Fitting a helical minibinder to a colicin D immunity protein domain

A surface that mixes acidic side chains with exposed nonpolar ones poses a chemical problem: a binder must cover the greasy parts without stranding charges away from water. The target here, a colicin D immunity protein domain-containing protein from Bacteroidota, presented such a surface, with a methionine and a proline lying among aspartates and glutamates. Every effect on binding described below comes from a computational score of a modelled interface, and neither structures nor outcomes were measured.

The target sequence was: MDKVGIWKKYEMFDLFKDLEQAEEVLSKLTGGSSNNFNSVEDFYNAFVEELYDLKGQNVPNFEQICLWFAPTSAWDDFVGLDGMELANRIYERAEKWNKNNL

The starting binder, 69 residues long, was: MSPSEEERRRRLEERASEVHLEMRLAQVEAKRLEASSRSPEERARIQAAIERELERYEAELAELERLLA

Folding the sequences together gives this model.
């Protein structure tokens, strides 16, 4: 694997580690509401399904992740201030990946 | 890229991330303000303050983007 391939591998690894952290945060929550989801449990189920889909893609498309983790979107609605740094990092990394690779 | 240029770029990228985080906090505050029990007059005053803060951050991000180009 050349230097560019190694760099892309580590960049995606960091993003998936952040997404795994997000999964853990969501797994501990109950209730709540957002425009797109009646409860955090519904969001969590959709999130887990999306992670499965992403892991199966040769070149992952993080568009749905960008939508959920954008400012004031589903993640901010359910998790709020306590999860904001994580969401900011995920959003930046997902946007950067899509811009550079899609 | 030299090590000193890499360090400068890293610092600029870190600042941009900090500004994005501050803007996210302000945007969430604005959304929560719309749902608050505050009076319409008080909401308008706070909303205007948030908008001014966001304008300052947007200007800073524009400058950071020029420096990172």
């Amino acid at each position: 694997m050349d230097k560019v391939g190694i760099w892309k591998k580590y960049e995606m690894f960091d993003l998936f580690k952040d997404l795994e952290q997000a999964e853990e945060v969501l797994s501990k929550l109950t209730g709540g509401s957002s425009n797109n989801f009646n409860s955090v449990e519904d969001f969590y189920n959709a999130f887990v399904e999306e992670l499965y889909d992403l892991k199966g893609q040769n070149v992952p498309n993080f568009e749905q992740i960008c939508l959920w983790f954008a400012p004031t979107s589903a993640w901010d609605d359910f998790v709020g201030l306590d999860g904001m740094e994580l969401a900011n990092r995920i959003y930046e990394r997902a946007e950067k990946w899509n811009k550079n690779n899609l | 890229m030299s090590p000193s240029e890499e360090e400068r770029r890293r610092r600029l990228e870190e600042r941009a991330s900090e500004v994005h985080l501050e803007m996210r906090l302000a945007q969430v505050e604005a959304k929560r303000l719309e749902a608050s029990s505050r009076s319409p007059e008080e909401r308008a005053r706070i909303q205007a303050a948030i908008e001014r803060e966001l304008e300052r951050y947007e200007a800073e991000l524009a400058e950071l983007e020029r420096l990172l180009a």

The binder met the target through its first helix. Binder S17 hydrogen bonded to target N88 and E92, while binder L21, L25 and V28 gathered around target M84, and binder Q27 rested on target P71. Binder R24 and K31 formed salt bridges with target D76 and D77, respectively. Each round altered the working design, meaning the best binder so far, and was judged against it.

Round 1 combined L to V at position 21 with V to A at position 28, and computed binding went down. L21 had lain against target M84, E85 and N88, and V28 against target D76 and M84. The variant could not be placed reliably on the target. Both substitutions removed carbon around the methionine, a plausible cost, but their effects could not be separated. Neither was kept.

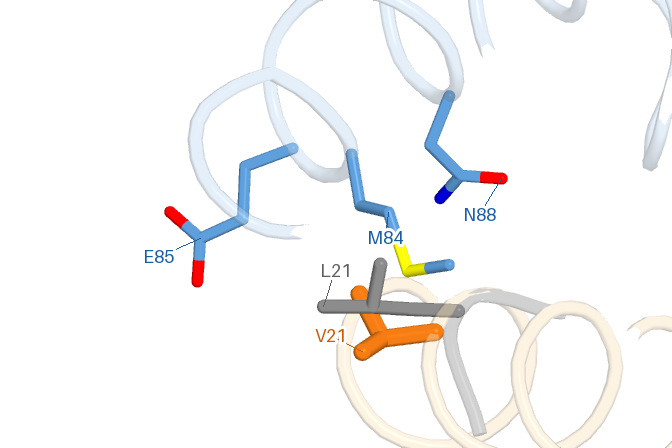
L to V at binder position 21, with the old side chain in gray, the new one in orange, and target M84, E85 and N88 in blue. These views use one predicted model apiece and draw its polar contacts as dashes; the text goes by what most predictions agree on, which may be fewer bonds.

Round 2 changed A to K at position 16 and gave a better predicted binder. Neither residue made lasting contact with the target, although binder H20 gained a hydrogen bond to target E92 and binder V28 reached target T72. Added positive charge may have suited the acidic target, but no direct contact explained the gain. The K16 variant became the working design.

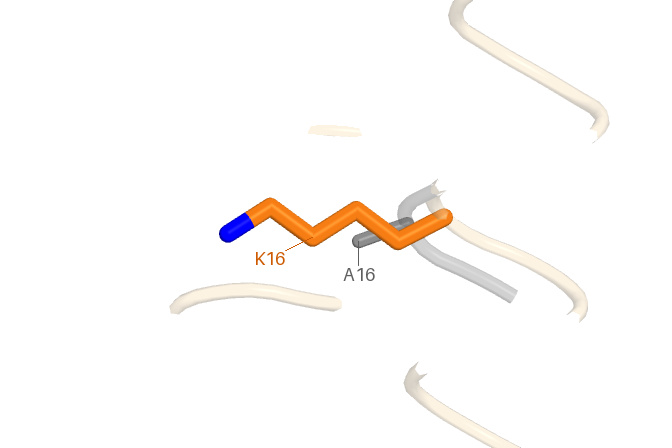
A to K at binder position 16, with no target residue near enough to draw.

Round 3 paired S to L at position 17 with L to V at position 21, which was predicted to diminish binding greatly. Leucine lacks the hydroxyl that S17 had offered near target N88 and E92, and valine has less reach toward target M84 and N88. No dependable model of the complex emerged to show which mattered, and the pair was dropped.

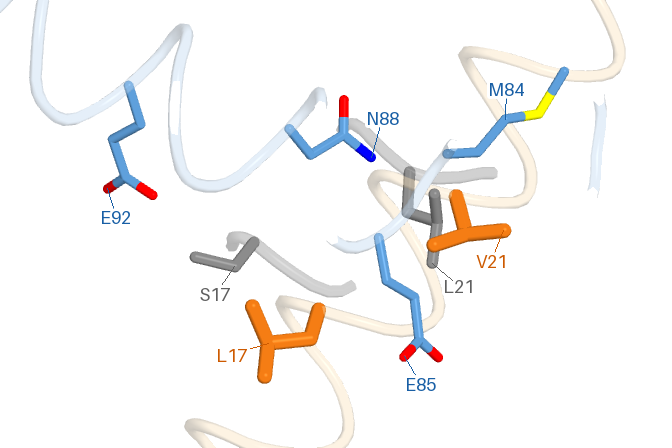
S to L at binder position 17 and L to V at position 21, beside target M84, E85, N88 and E92.

In round 4, S to D at position 17 made a much poorer predicted binder. Serine had hydrogen bonded to target N88 and E92, whereas the aspartate variant had no trustworthy placement. Repulsion between the new carboxylate and that of target E92 was a likely cause. Serine stayed.

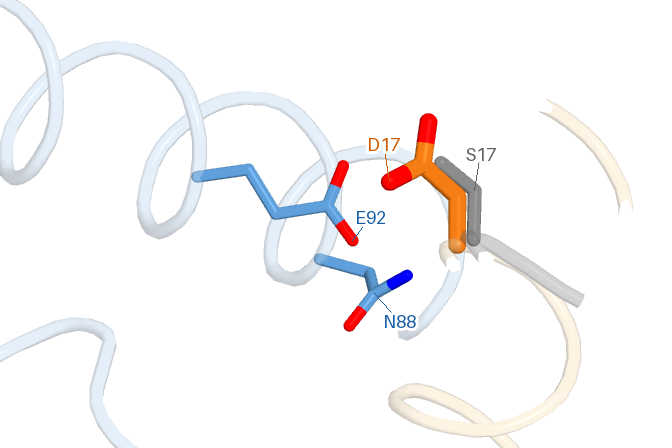
S to D at binder position 17, overlaid on the earlier complex near target N88 and E92.

Round 5 made the substitution L to V at position 21 alone, and it was predicted to be harmful. Leucine had touched target M84 and N88, while valine touched M84 and E85. Binder H20 and R24 found new hydrogen bonds, but binder S17 lost both of its own, and H20 lost its bond to target E92. Shortening one side chain apparently disturbed the polar network beside it, so L21 was retained.

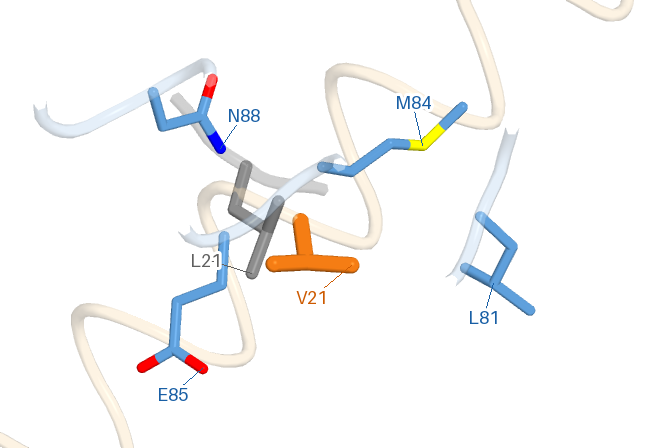
L to V at binder position 21, with target L81, M84, E85 and N88.

Round 6, S to K at position 17, was inferior by the score. Lysine might have paired with target E92, yet it found no stable partner. The serine's hydrogen bonds disappeared and binder L21 lost touch with target N88, losses that new bonds from binder H20 and R24 evidently did not offset. Neither charge had suited this position, and the working design stood.

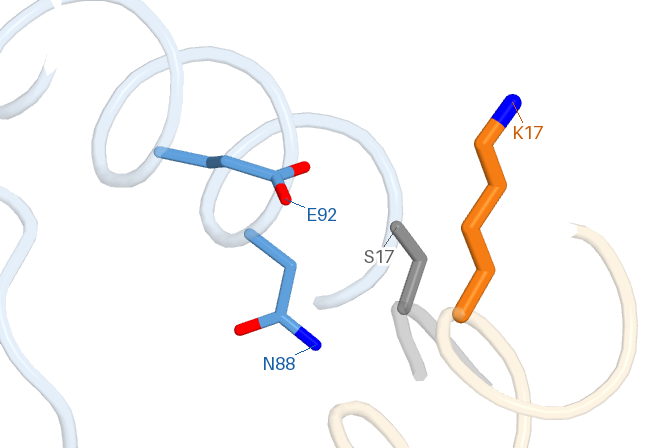
S to K at binder position 17, with target N88 and E92.

Round 7 combined S to L at position 17 with S to A at position 36, and computed binding went up. L17 preserved the backbone hydrogen bond with target N88 and lay against both N88 and E92, a reminder that polar side chains also offer carbon surface. Binder H20 and R24 gained packing against target E92 and N88, respectively. Position 36 had no persistent contact before or after, making leucine the likelier contributor, though this was not isolated. Its different showing in round 3 suggested that any benefit depended on keeping L21. Both substitutions were carried forward.

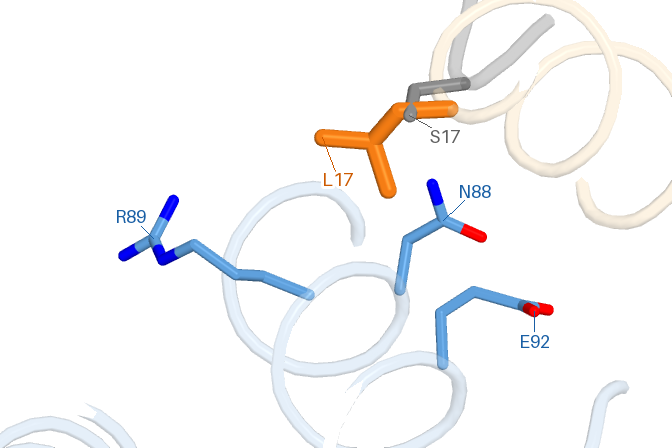
S to L at binder position 17, with target N88, R89 and E92.

Round 8 joined R to K at position 24 with K to I at position 31, and the variant was far inferior by the score. R24 had paired with target D76, bonded to the backbone of target F69 and A87, and pressed against target P71, M84, A87 and N88. K31 had engaged target D77 and the backbone of target T72. The variant could not be positioned with confidence, and either loss might have been responsible. Both were discarded.

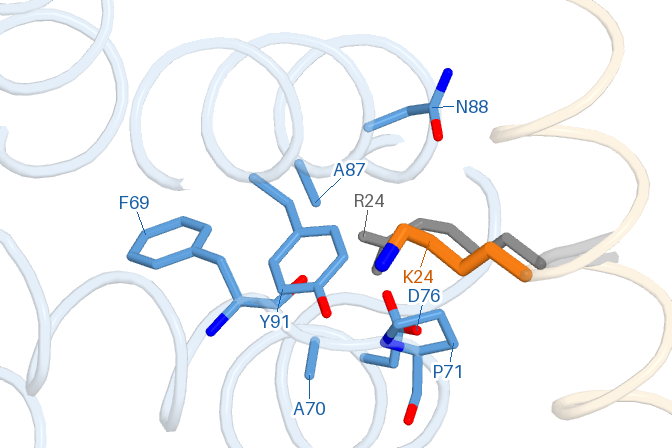
R to K at binder position 24, overlaid on the earlier complex among target F69, P71, D76, A87 and N88.

In round 9, R to H at position 24 sent computed binding sharply down, and no reliable bound arrangement was found. Histidine is shorter than arginine and mostly neutral, so it probably could not both reach the backbone of target F69 and balance the charge of target D76. Arginine remained.

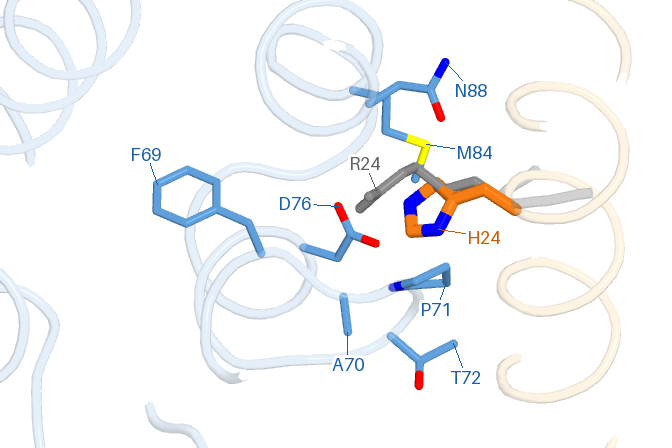
R to H at binder position 24, overlaid on the earlier complex near target F69, P71, D76, M84 and N88.

Round 10 changed K to L at position 31 and was predicted to be very harmful. A leucine side chain can supply neither the salt bridge to target D77 nor the hydrogen bond to the backbone of target T72. Those losses were the probable cause, although the variant's own contacts were too uncertain to read. It was set aside.

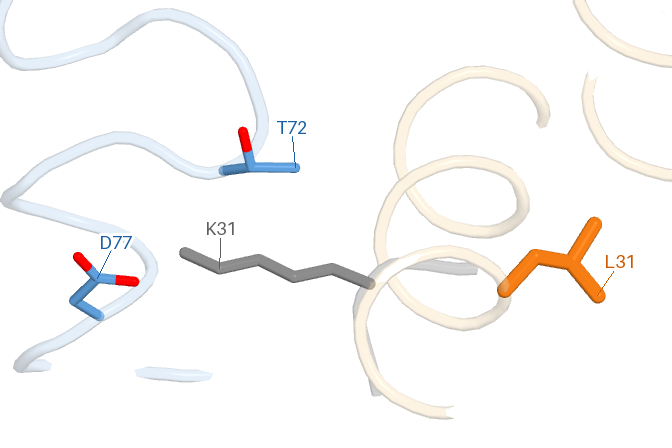
K to L at binder position 31, overlaid on the earlier complex beside target T72 and D77.

Round 11, V to L at position 28, yielded a poorer predicted binder. Valine had touched target D76 and M84, but the larger leucine touched only M84. Extra bulk thus brought no extra contact, suggesting that compact valine fitted the space better. V28 was kept.

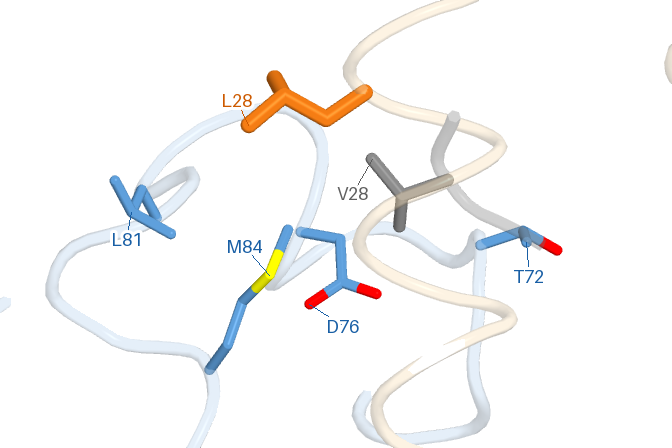
V to L at binder position 28, with target T72, D76, L81 and M84.

In round 12, K to M at position 31 was predicted to diminish binding severely, and the variant lacked a credible placement. Methionine resembles lysine in its long, unbranched shape but has no charged tip. Together with round 10, this implied that lysine's value lay in the ammonium group it presented to target T72 and D77. K31 stayed.

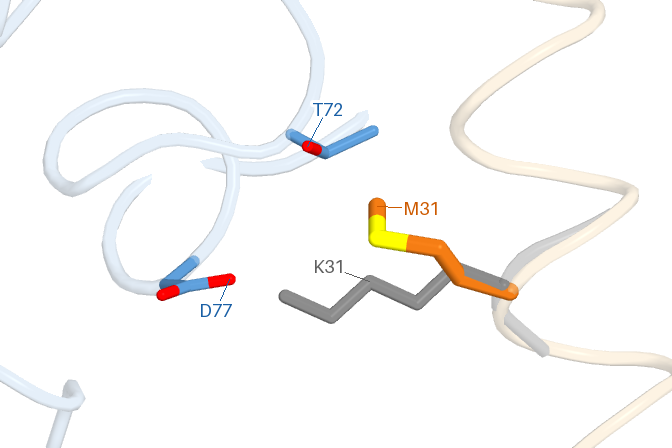
K to M at binder position 31, overlaid on the earlier complex beside target T72 and D77.

Round 13 changed L to T at position 17, and computed binding fell. Threonine only grazed target N88 and E92, where leucine had sat against both. Binder H20 also lost its hydrogen bond to target E92, and binder R24 its packing against target N88. Leucine's longer nonpolar reach seemed useful here, and it was retained.

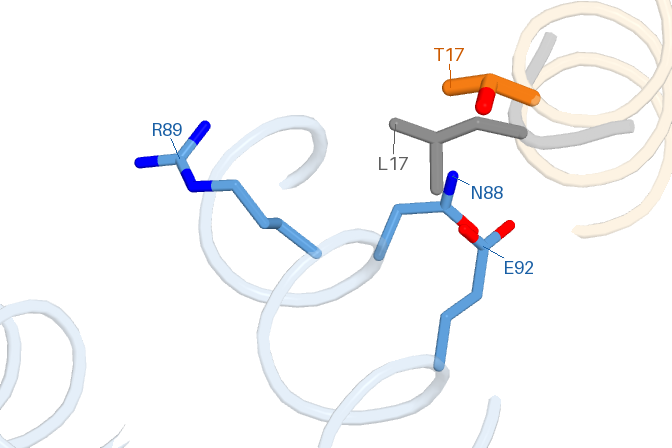
L to T at binder position 17, with target N88, R89 and E92.

Round 14, R to L at position 24, produced a far poorer predicted binder, with no well-defined position on the target. Leucine could in principle cover target P71 or M84, but it offers nothing to the charge of target D76 or the backbone of target F69. Nonpolar bulk alone appeared insufficient, and the substitution was rejected.

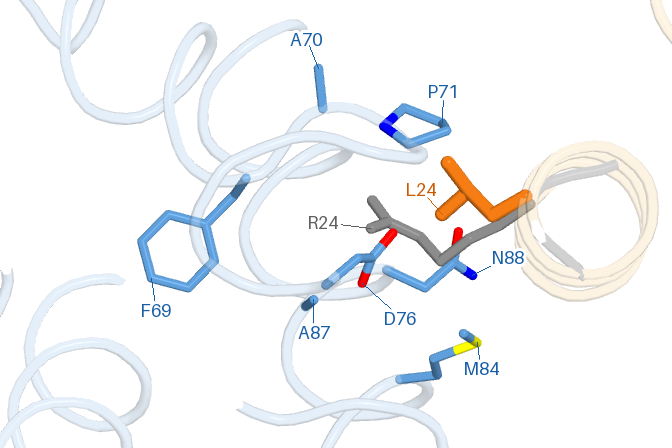
R to L at binder position 24, overlaid on the earlier complex among target F69, P71, D76, M84 and A87.

Round 15 changed I to F at position 50 and was predicted to boost binding. Isoleucine, on the second helix, had made no sustained contact, and phenylalanine merely brushed target T72. Elsewhere, binder H20 left target E92 for target P71 and Y91, and binder M23 took over from binder Q27 against P71. The larger ring may have adjusted how the helices sat on the target, since its own contact hardly explained the gain. F50 entered the working design.

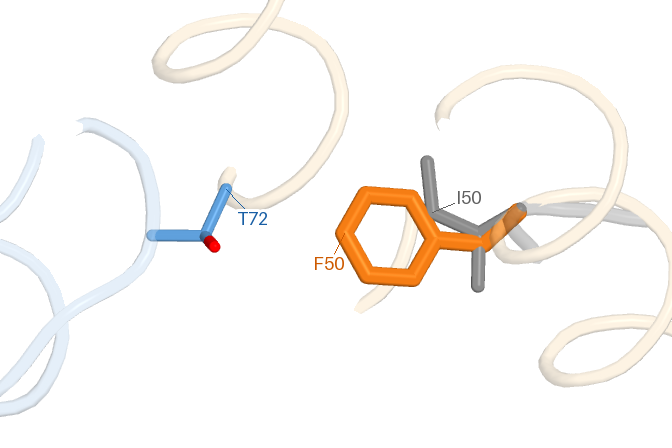
I to F at binder position 50 near target T72, with the previous binder overlaid on the new complex.

Round 16 combined M to R at position 23 with K to R at position 31, and computed binding dropped steeply. K31, which by then bonded to the backbone of target D77, gave way to an arginine that formed a salt bridge with D77 and engaged target T72. However, R23 lost the methionine's contact with target P71, the binder shifted, and binder H20, R24 and Q27 lost packing against target Y91, D76 and T72, respectively. Attractive local contacts thus accompanied a poorer overall prediction. Neither substitution could be blamed alone, and neither was kept.

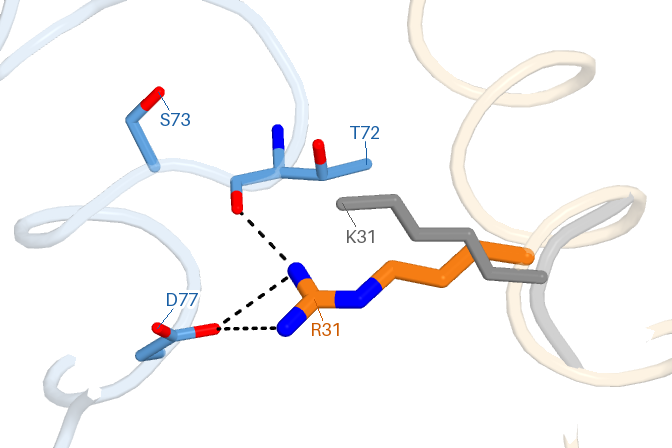
K to R at binder position 31 near target T72, S73 and D77, with the previous binder overlaid on the new complex.

In round 17, R to P at position 24 was predicted to be highly harmful, and the complex could not be modelled reliably. Proline removed the side chain that had linked target F69, D76 and N88. Lacking a backbone amide hydrogen, it probably also distorted the binding helix. The working design was unchanged.

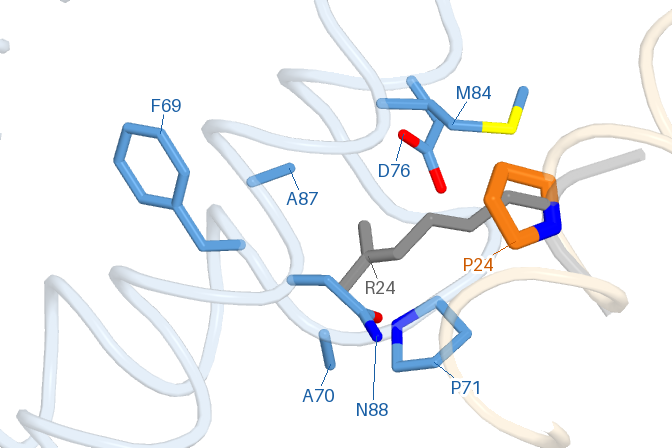
R to P at binder position 24, overlaid on the earlier complex among target F69, P71, D76, M84 and N88.

Round 18, L to V at position 25, was inferior by the score. Both residues touched target M84, and binder Q27 even gained a hydrogen bond to the backbone of target T72, so the contacts did not explain the result. Valine's shorter reach or weaker preference for helices may have contributed. L25 stayed.

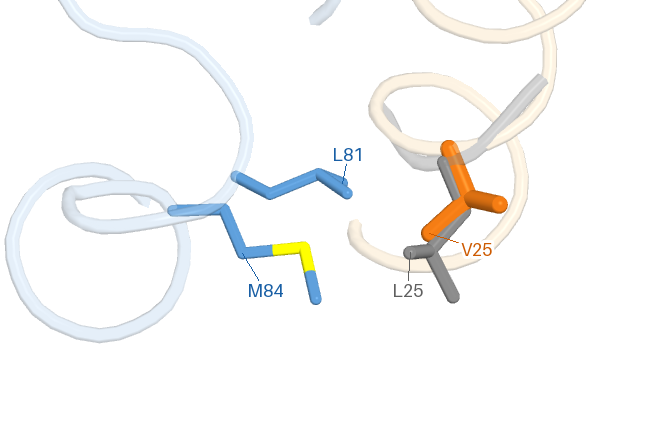
L to V at binder position 25, with target L81 and M84.

The best design overall was the one from round 15, a far better predicted binder than the start, with a confidently modelled interface. It carried A to K at position 16, S to L at position 17, S to A at position 36 and I to F at position 50.

Its sequence was: MSPSEEERRRRLEERKLEVHLEMRLAQVEAKRLEAASRSPEERARIQAAFERELERYEAELAELERLLA

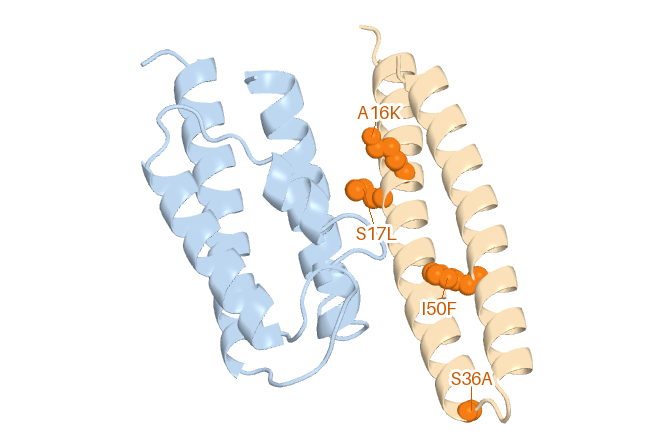
The final complex, with the target in pale blue, the binder in pale orange, and side chains that differ from the start as orange spheres.

For this target, the predictions favored a helix bearing two positive anchors beside a nonpolar strip. Binder position 24 called for arginine, which combined a salt bridge to target D76 with hydrogen bonds and packing between target P71 and M84. Position 31 called for lysine near target D77. The strip did best with leucine at 17 by target N88 and E92, leucines at 21 and 25 over target M84, and valine at 28, which finally rested on target G80. Binder H20 and M23 covered target P71, while K16 and F50 were predicted to help with little or no direct contact. The predictions argued against uncharged replacements for either anchor, a charge of either sign at 17, shorter branched residues in place of the leucines, and extra bulk at 28.